# Antibody Fv variants against a Caulobacteraceae DUF3253 protein

The starting design is an antibody Fv modelled against a DUF3253 domain-containing protein from Caulobacteraceae, where it sits on a patch of mostly helices and loops. Every structure and outcome here reflects how a prediction model sees the interface, and none is a laboratory measurement.

Target: MAVDMEAVILEVVSALPPGKSASSEEVARAADPENWRRLTGHVRGAAKGLARQGRIVILRHGKPADPETFKGVYRLRLPDAG

Starting design: VH: QVQLVQSGAEVKKPGSSVKVSCKASGYNFSSYGYSWVRQAPGQGLEYLGYIYVLFDVRNYNEKFKGRVTITADKSTSTAYMELSSLRSEDTAVYYCARYSYDVLTGSVKFVWGQGTMVTVSS VL: DVVMTQSPLSLPVTLGQPASISCRSSQSLVDSDGDNNLNWFQQRPGQSPRRLIYKASDRDSGVPDRFSGSGSGTDFTLKISRVEAEDVGVYYCMQTVEGPFTFGQGTKLEIK

The predicted pose of the binder on its target:
């Protein structure tokens, strides 16, 4: 699979209004609307990579989560400016 | 603005093949999937298959297995559907459609081609 | 595949009267955000399908307010409050919760 999931995540979160986040489902659907269910692991892996780089924030219950240890349902957004 | 322009109407004999083109304009062709549906006279819409260009992933309706081939040419921004071993029952208008998920509305956005009439007659 | 079932399949209506079309899915169309992934399309004679409603009840841009959608889960309805001559055509429900995206059989609306 030649999907650049990091690029998909960045495109999705960059299109959001300030203060909004995207679910992992929404990212997967943006990558492949017809077969998105198989992409959830790819989204999680790419999100961890981007968060380690400080390029996105992984959110759990509205709060930033540690990309190395988080579990369960999460959302993604751009970091706060400044 | 996104547009899908399909090739012109065709008249075919039973047993032959038809290849319908769907040219995309105004955006990044490779980032989308393209579905093909048809509509026989007086009938509903019938799914044929799709190609997801970025991944080169293809899927076909089992009904048409072995007769339908869906491809894409990135250099011309054109998707294709080829149907072989044509029968009179294949007479229909053939549509291409681009589906994309729009995160802002939370919905799948559709762009349809104008349709291509394929008539199969002896 | 998700099976979509429409009723009625033929709907003769007097001009100016309301029309109602039902759509039922074989499984829930609700996604993890709570949105219903049910769309309504209109296909006028000789034309490509046009989306009227998405997310079960949201009108697409340029769609007259006489069209409304309702329902959730597996049962959905499209209503036309006052049928006009230009409303003649076939109406389809379509699910977009998962691929392959699937359509109902269509409802042919005619002026009687």

Numbering is sequential along each chain. Heavy-chain CDR-H2 lies along target A31 to N35, while CDR-H3 packs against target V12, E26, R29, A30 and E34. The light chain supplies the salt bridges: its D31, D33 and E98 pair with target R29, R75 and R37, respectively. Each trial modifies the current lead, initially this design, and is compared with it.

1. Heavy-chain Y52K leaves predicted binding about unchanged. In CDR-H2, lysine keeps the tyrosine's hydrogen bond to the target A31 backbone and its packing against D32, but gives up packing against A31 and P33. The ring appears dispensable, though the current lead stays as it is.

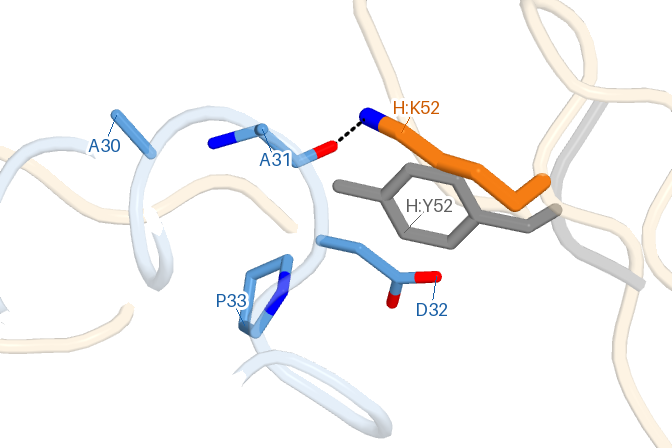
Heavy-chain Y52K near target A30 to P33, with the old side chain gray, the new one orange and target residues blue. Each close-up shows one of several predicted models, with close polar atoms joined by dashes; the text follows the consensus of the predictions, so the two can differ.

2. Heavy-chain Y52R with light-chain G99K is strongly disfavored by the calculation. The original residues hydrogen-bond to the backbone of target A31 and E34, respectively. The variant cannot be placed reliably, and this trial cannot separate the two mutations.

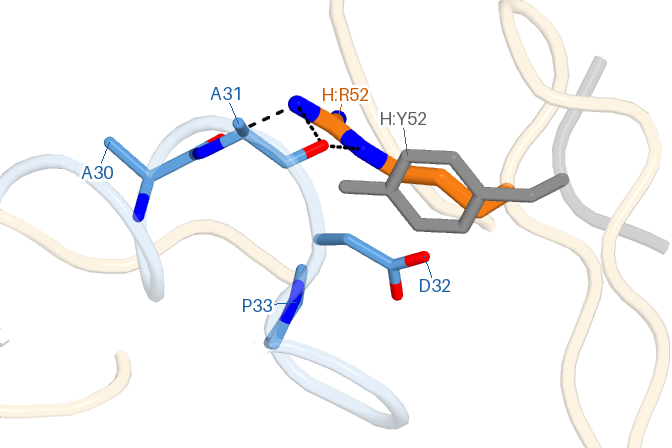
Heavy-chain Y52R beside target A30, A31, D32 and P33.

3. Heavy-chain Y99V greatly improves predicted binding and enters the current lead. This CDR-H3 position trades contact with target E34 for P33. Heavy-chain Y47 now meets target E34, and heavy-chain Y50 gains packing and a hydrogen bond with target D32. The smaller side chain may let the target loop settle closer.

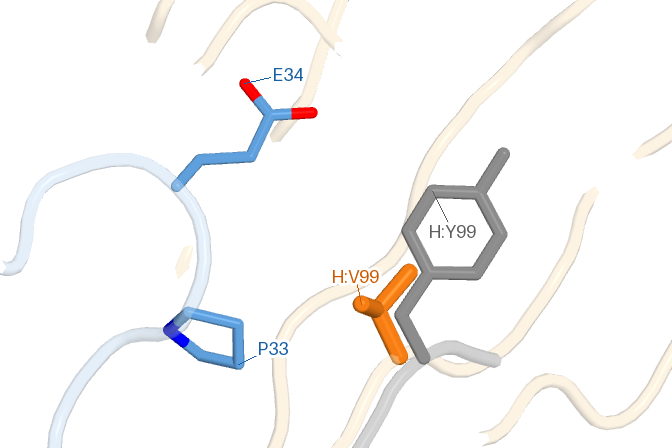
Heavy-chain Y99V with target P33 and E34.

4. With heavy-chain Y101D, predicted binding is sharply reduced. The CDR-H3 tyrosine lies across target E26, R29 and A30, and the variant has no dependable pose. Aspartate removes a broad packing surface and would put negative charge near target E26, either of which could matter.

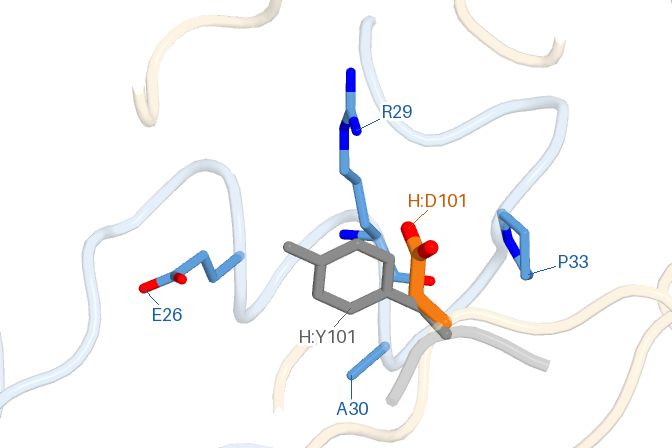
Heavy-chain Y101D laid onto the earlier pose, with target E26, R29, A30 and P33.

5. Heavy-chain Y50G is disfavored by the calculation. The CDR-H2 tyrosine hydrogen-bonds to target D32 and rests against D32 and E34, whereas glycine makes no lasting contact. Removing the side chain probably leaves this loop less supported.

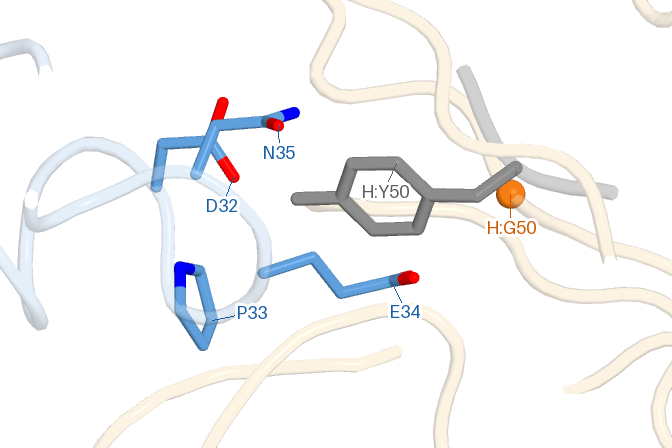
Heavy-chain Y50G alongside target D32 to N35.

6. Heavy-chain N59Q greatly reduces predicted binding. In the current lead, this CDR-H2 asparagine hydrogen-bonds to target E34 and N35, which glutamine only grazes. Heavy-chain Y50 and L54 also lose packing against target D32 and D4, respectively. Since both side chains are amides, length seems to be the issue.

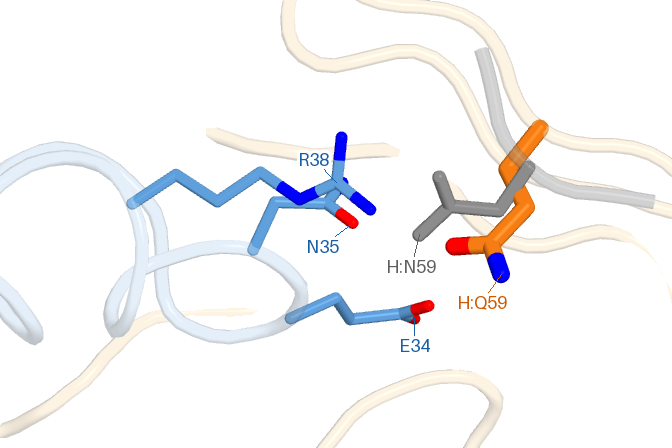
Heavy-chain N59Q near target E34, N35 and R38.

7. Heavy-chain F55Y and L104Q together are strongly disfavored by the calculation. Position 55 goes from packing against target M1 and D4 to covering M1 to V3 and hydrogen-bonding to the D4 backbone. Position 104, in CDR-H3, swaps packing against target L16 for a hydrogen bond to the A15 backbone. Heavy-chain L54 and V103 lose contact with target D4 and E26, respectively. Lost packing may outweigh the new bonds, but neither mutation is isolated.

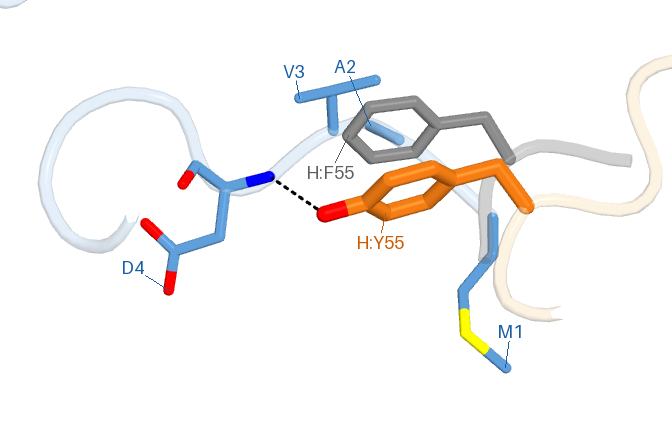
Heavy-chain F55Y beside target M1 to D4.

8. After light-chain D31Y, predicted binding is much reduced. The CDR-L1 aspartate forms a salt bridge with target R29, despite lying near the like charge of target E25. The variant's placement is uncertain, but losing that bridge or adding a bulky ring could explain the result.

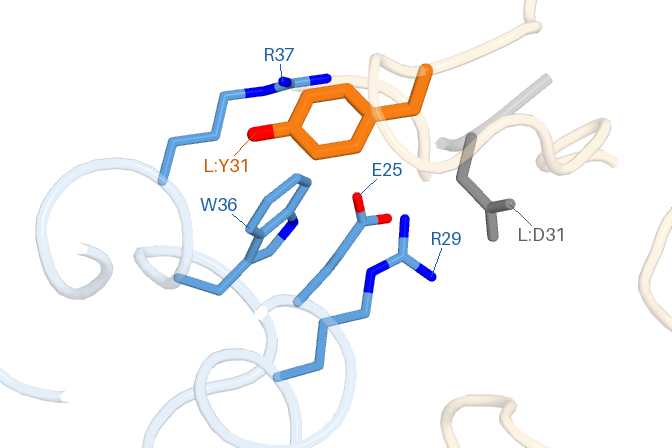
Light-chain D31Y overlaid on the earlier pose, with target E25, R29, W36 and R37.

9. Light-chain G99H is heavily disfavored by the calculation. This CDR-L3 glycine hydrogen-bonds backbone to backbone with target E34, and the histidine variant yields no trustworthy pose. So close an approach may leave no room for a large side chain.

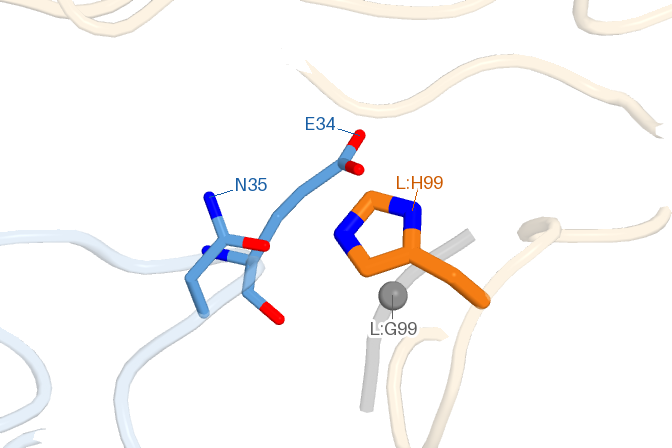
Light-chain G99H laid onto the earlier pose, with target E34 and N35.

10. Heavy-chain Y52N improves predicted binding and is carried forward. Asparagine keeps the hydrogen bond to the target A31 backbone and the packing against D32, and adds a hydrogen bond to D32. Heavy-chain F55 takes over packing against target A31. The added bond, which lysine does not make, plausibly explains the gain.

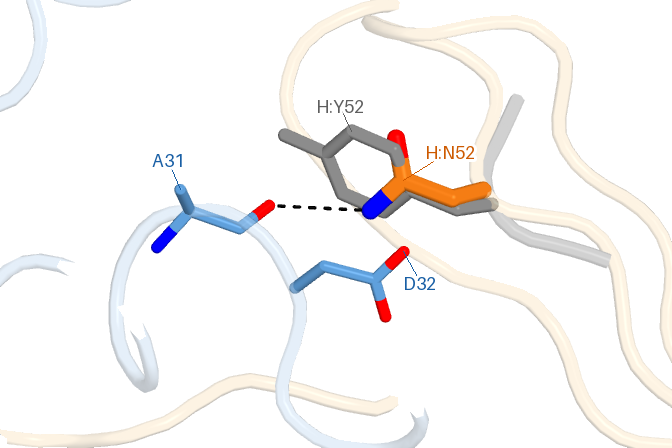
Heavy-chain Y52N with target A31 and D32.

11. Heavy-chain F55H makes little difference to predicted binding and is not kept. Packing at this CDR-H2 position moves from target D4 and A31 to V3 and D32, with a hydrogen bond to D32. Heavy-chain Y101 gains a hydrogen bond to target E26, while heavy-chain L54 leaves target D4. The changes appear to cancel.

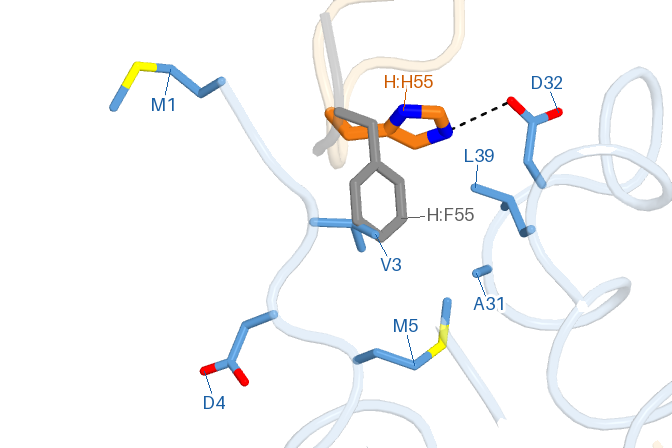
Heavy-chain F55H among target V3, D4, A31 and D32.

12. With heavy-chain L54D, predicted binding is reduced. The CDR-H2 leucine rests against target D4, while aspartate only brushes target M1. An acid probably makes a poor neighbor for the target's own aspartate, and it offers less nonpolar surface.

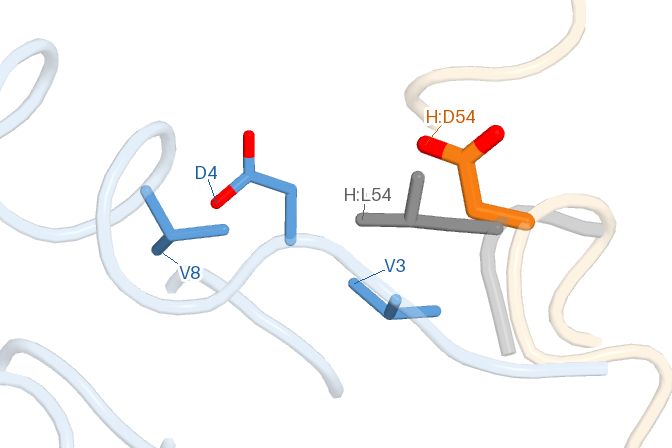
Heavy-chain L54D near target V3, D4 and V8.

13. Light-chain F101K is disfavored by the calculation. In CDR-L3, packing against target P33 and E34 gives way to a salt bridge with E34. Heavy-chain Y47 loses its packing and N59 its hydrogen bond with that glutamate, heavy-chain V103 leaves target L16, and light-chain D33 nears the like charge of target E25. The ion pair apparently cannot repay the disruption.

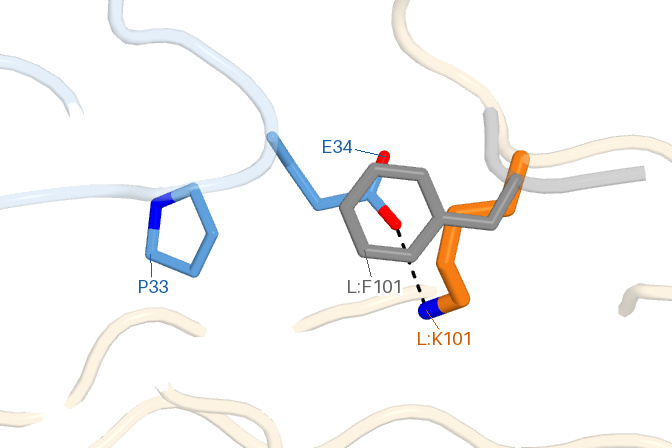
Light-chain F101K beside target P33 and E34.

14. Light-chain G99E sharply reduces predicted binding. Glutamate loses the backbone hydrogen bond to target E34 and merely skims E34, N35 and R38. Light-chain T96 and V97 lose their backbone hydrogen bonds to target R29 and W36, and heavy-chain S35 replaces N59 in bonding to target E34. As with histidine, the added side chain may stop CDR-L3 from seating.

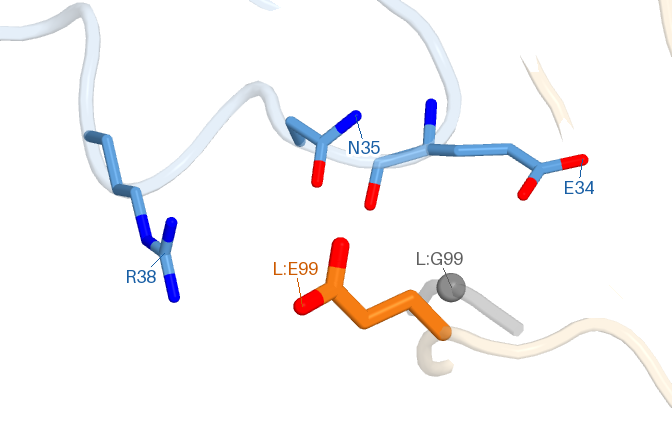
Light-chain G99E with target E34, N35 and R38.

15. Heavy-chain F55T with light-chain V97L is favored by the calculation, and both join the current lead. Where phenylalanine meets target D4 and A31, threonine meets V3, A31 and D32 and hydrogen-bonds to D32. Leucine keeps valine's backbone hydrogen bond to target W36. Heavy-chain L54 shifts from target D4 to A31, heavy-chain Y101 hydrogen-bonds to target E26, and light-chain G99 loses its bond to target E34. Neither mutation can be credited alone, and histidine also bonds to target D32 without a gain.

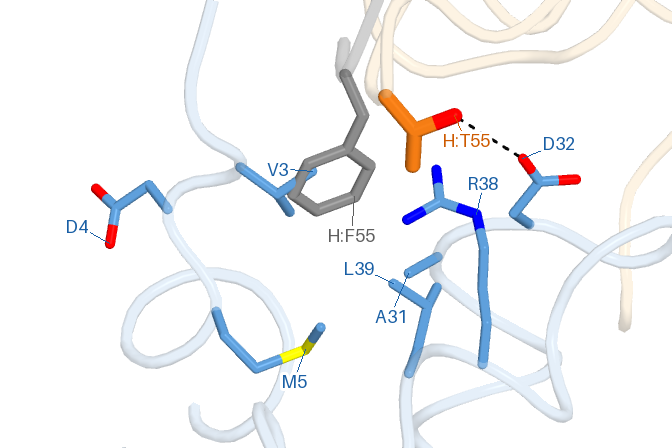
Heavy-chain F55T among target V3, D4, A31 and D32.

16. Heavy-chain V57S leaves predicted binding essentially unchanged, so valine stays. This CDR-H2 valine hardly reaches target D32, N35 and R38, while serine hydrogen-bonds to D32 and N35 and packs against N35. Light-chain G99 regains its bond to target E34, but heavy-chain Y50 loses packing against target D32. The new bonds may do little more than replace bonds to water.

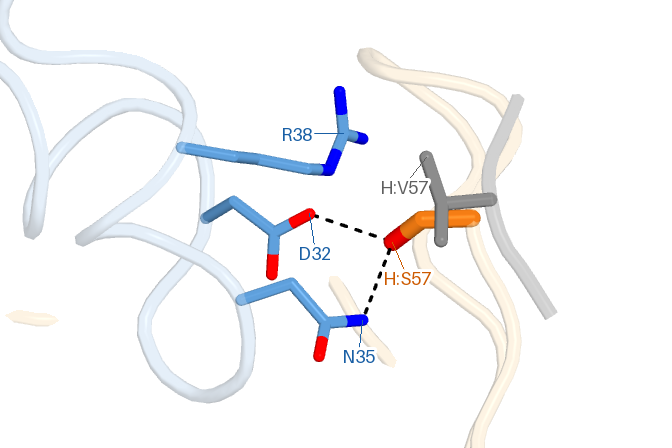
Heavy-chain V57S near target D32, N35 and R38.

17. Heavy-chain Y50D is strongly disfavored by the calculation. The tyrosine contacts target D32 and E34, and no reliable pose emerges with aspartate. Beyond losing the ring, as with glycine, the variant probably suffers repulsion from those acids.

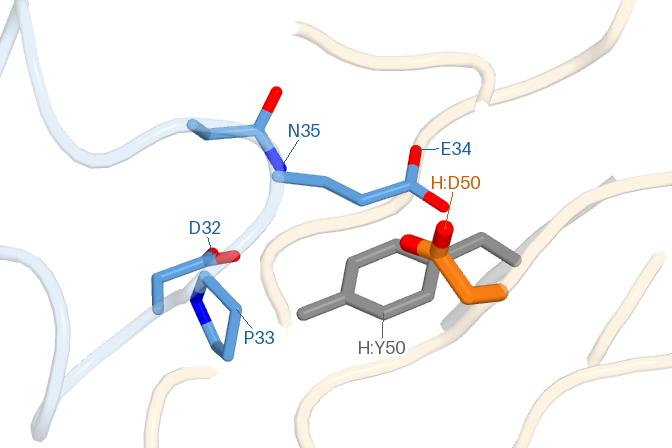
Heavy-chain Y50D overlaid on the earlier pose, with target D32 to N35.

18. Heavy-chain V108L reduces predicted binding. The CDR-H3 valine scarcely meets target R29, whereas leucine packs against target P33. Light-chain G99 recovers its bond to target E34, but light-chain T96 loses its backbone hydrogen bond to target R29. The extra bulk may disturb that arginine, though the contacts do not settle the cause.

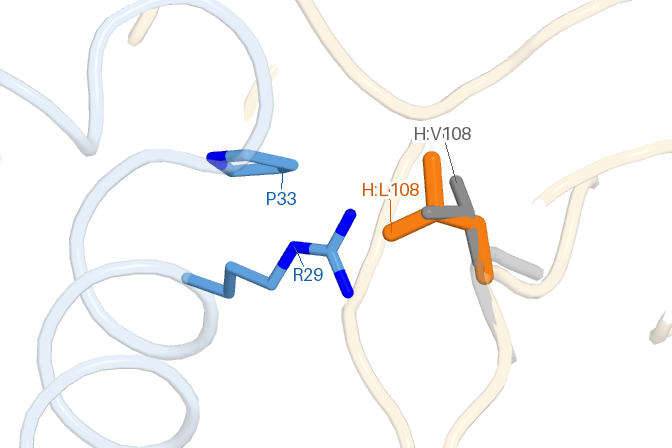
Heavy-chain V108L with target R29 and P33.

The highest-ranked variant comes from trial 15 and carries heavy-chain Y52N, F55T and Y99V with light-chain V97L. Its predicted binding is greatly improved over the start, and its interface is modelled with confidence.

Final design: VH: QVQLVQSGAEVKKPGSSVKVSCKASGYNFSSYGYSWVRQAPGQGLEYLGYINVLTDVRNYNEKFKGRVTITADKSTSTAYMELSSLRSEDTAVYYCARVSYDVLTGSVKFVWGQGTMVTVSS VL: DVVMTQSPLSLPVTLGQPASISCRSSQSLVDSDGDNNLNWFQQRPGQSPRRLIYKASDRDSGVPDRFSGSGSGTDFTLKISRVEAEDVGVYYCMQTLEGPFTFGQGTKLEIK

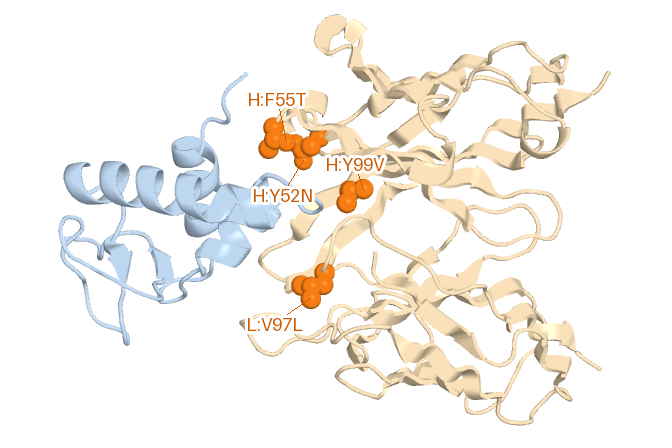
The final complex, with the target pale blue, the binder pale orange and side chains that differ from the start as orange spheres.

Around target A31 to N35, the predictions favor short polar side chains backed by close packing. Heavy-chain N52, T55 and N59 supply hydrogen bonds, heavy-chain Y47 and Y50 and light-chain F101 supply rings, and compact heavy-chain V99 meets target P33. Nearby, they favor an aromatic heavy-chain Y101 across target E26 to A30, with nonpolar heavy-chain L54 and V103 retained. Acidic light-chain D31, D33 and E98 pair with the target's arginines, though of these only D31 is varied here.

The predictions argue against acids at heavy-chain 50, 54 and 101, longer side chains at heavy-chain 59 and 108, lysine at light-chain 101, and large replacements for light-chain G99. Added polar contacts alone do not reliably improve predicted binding, especially when they cost existing packing.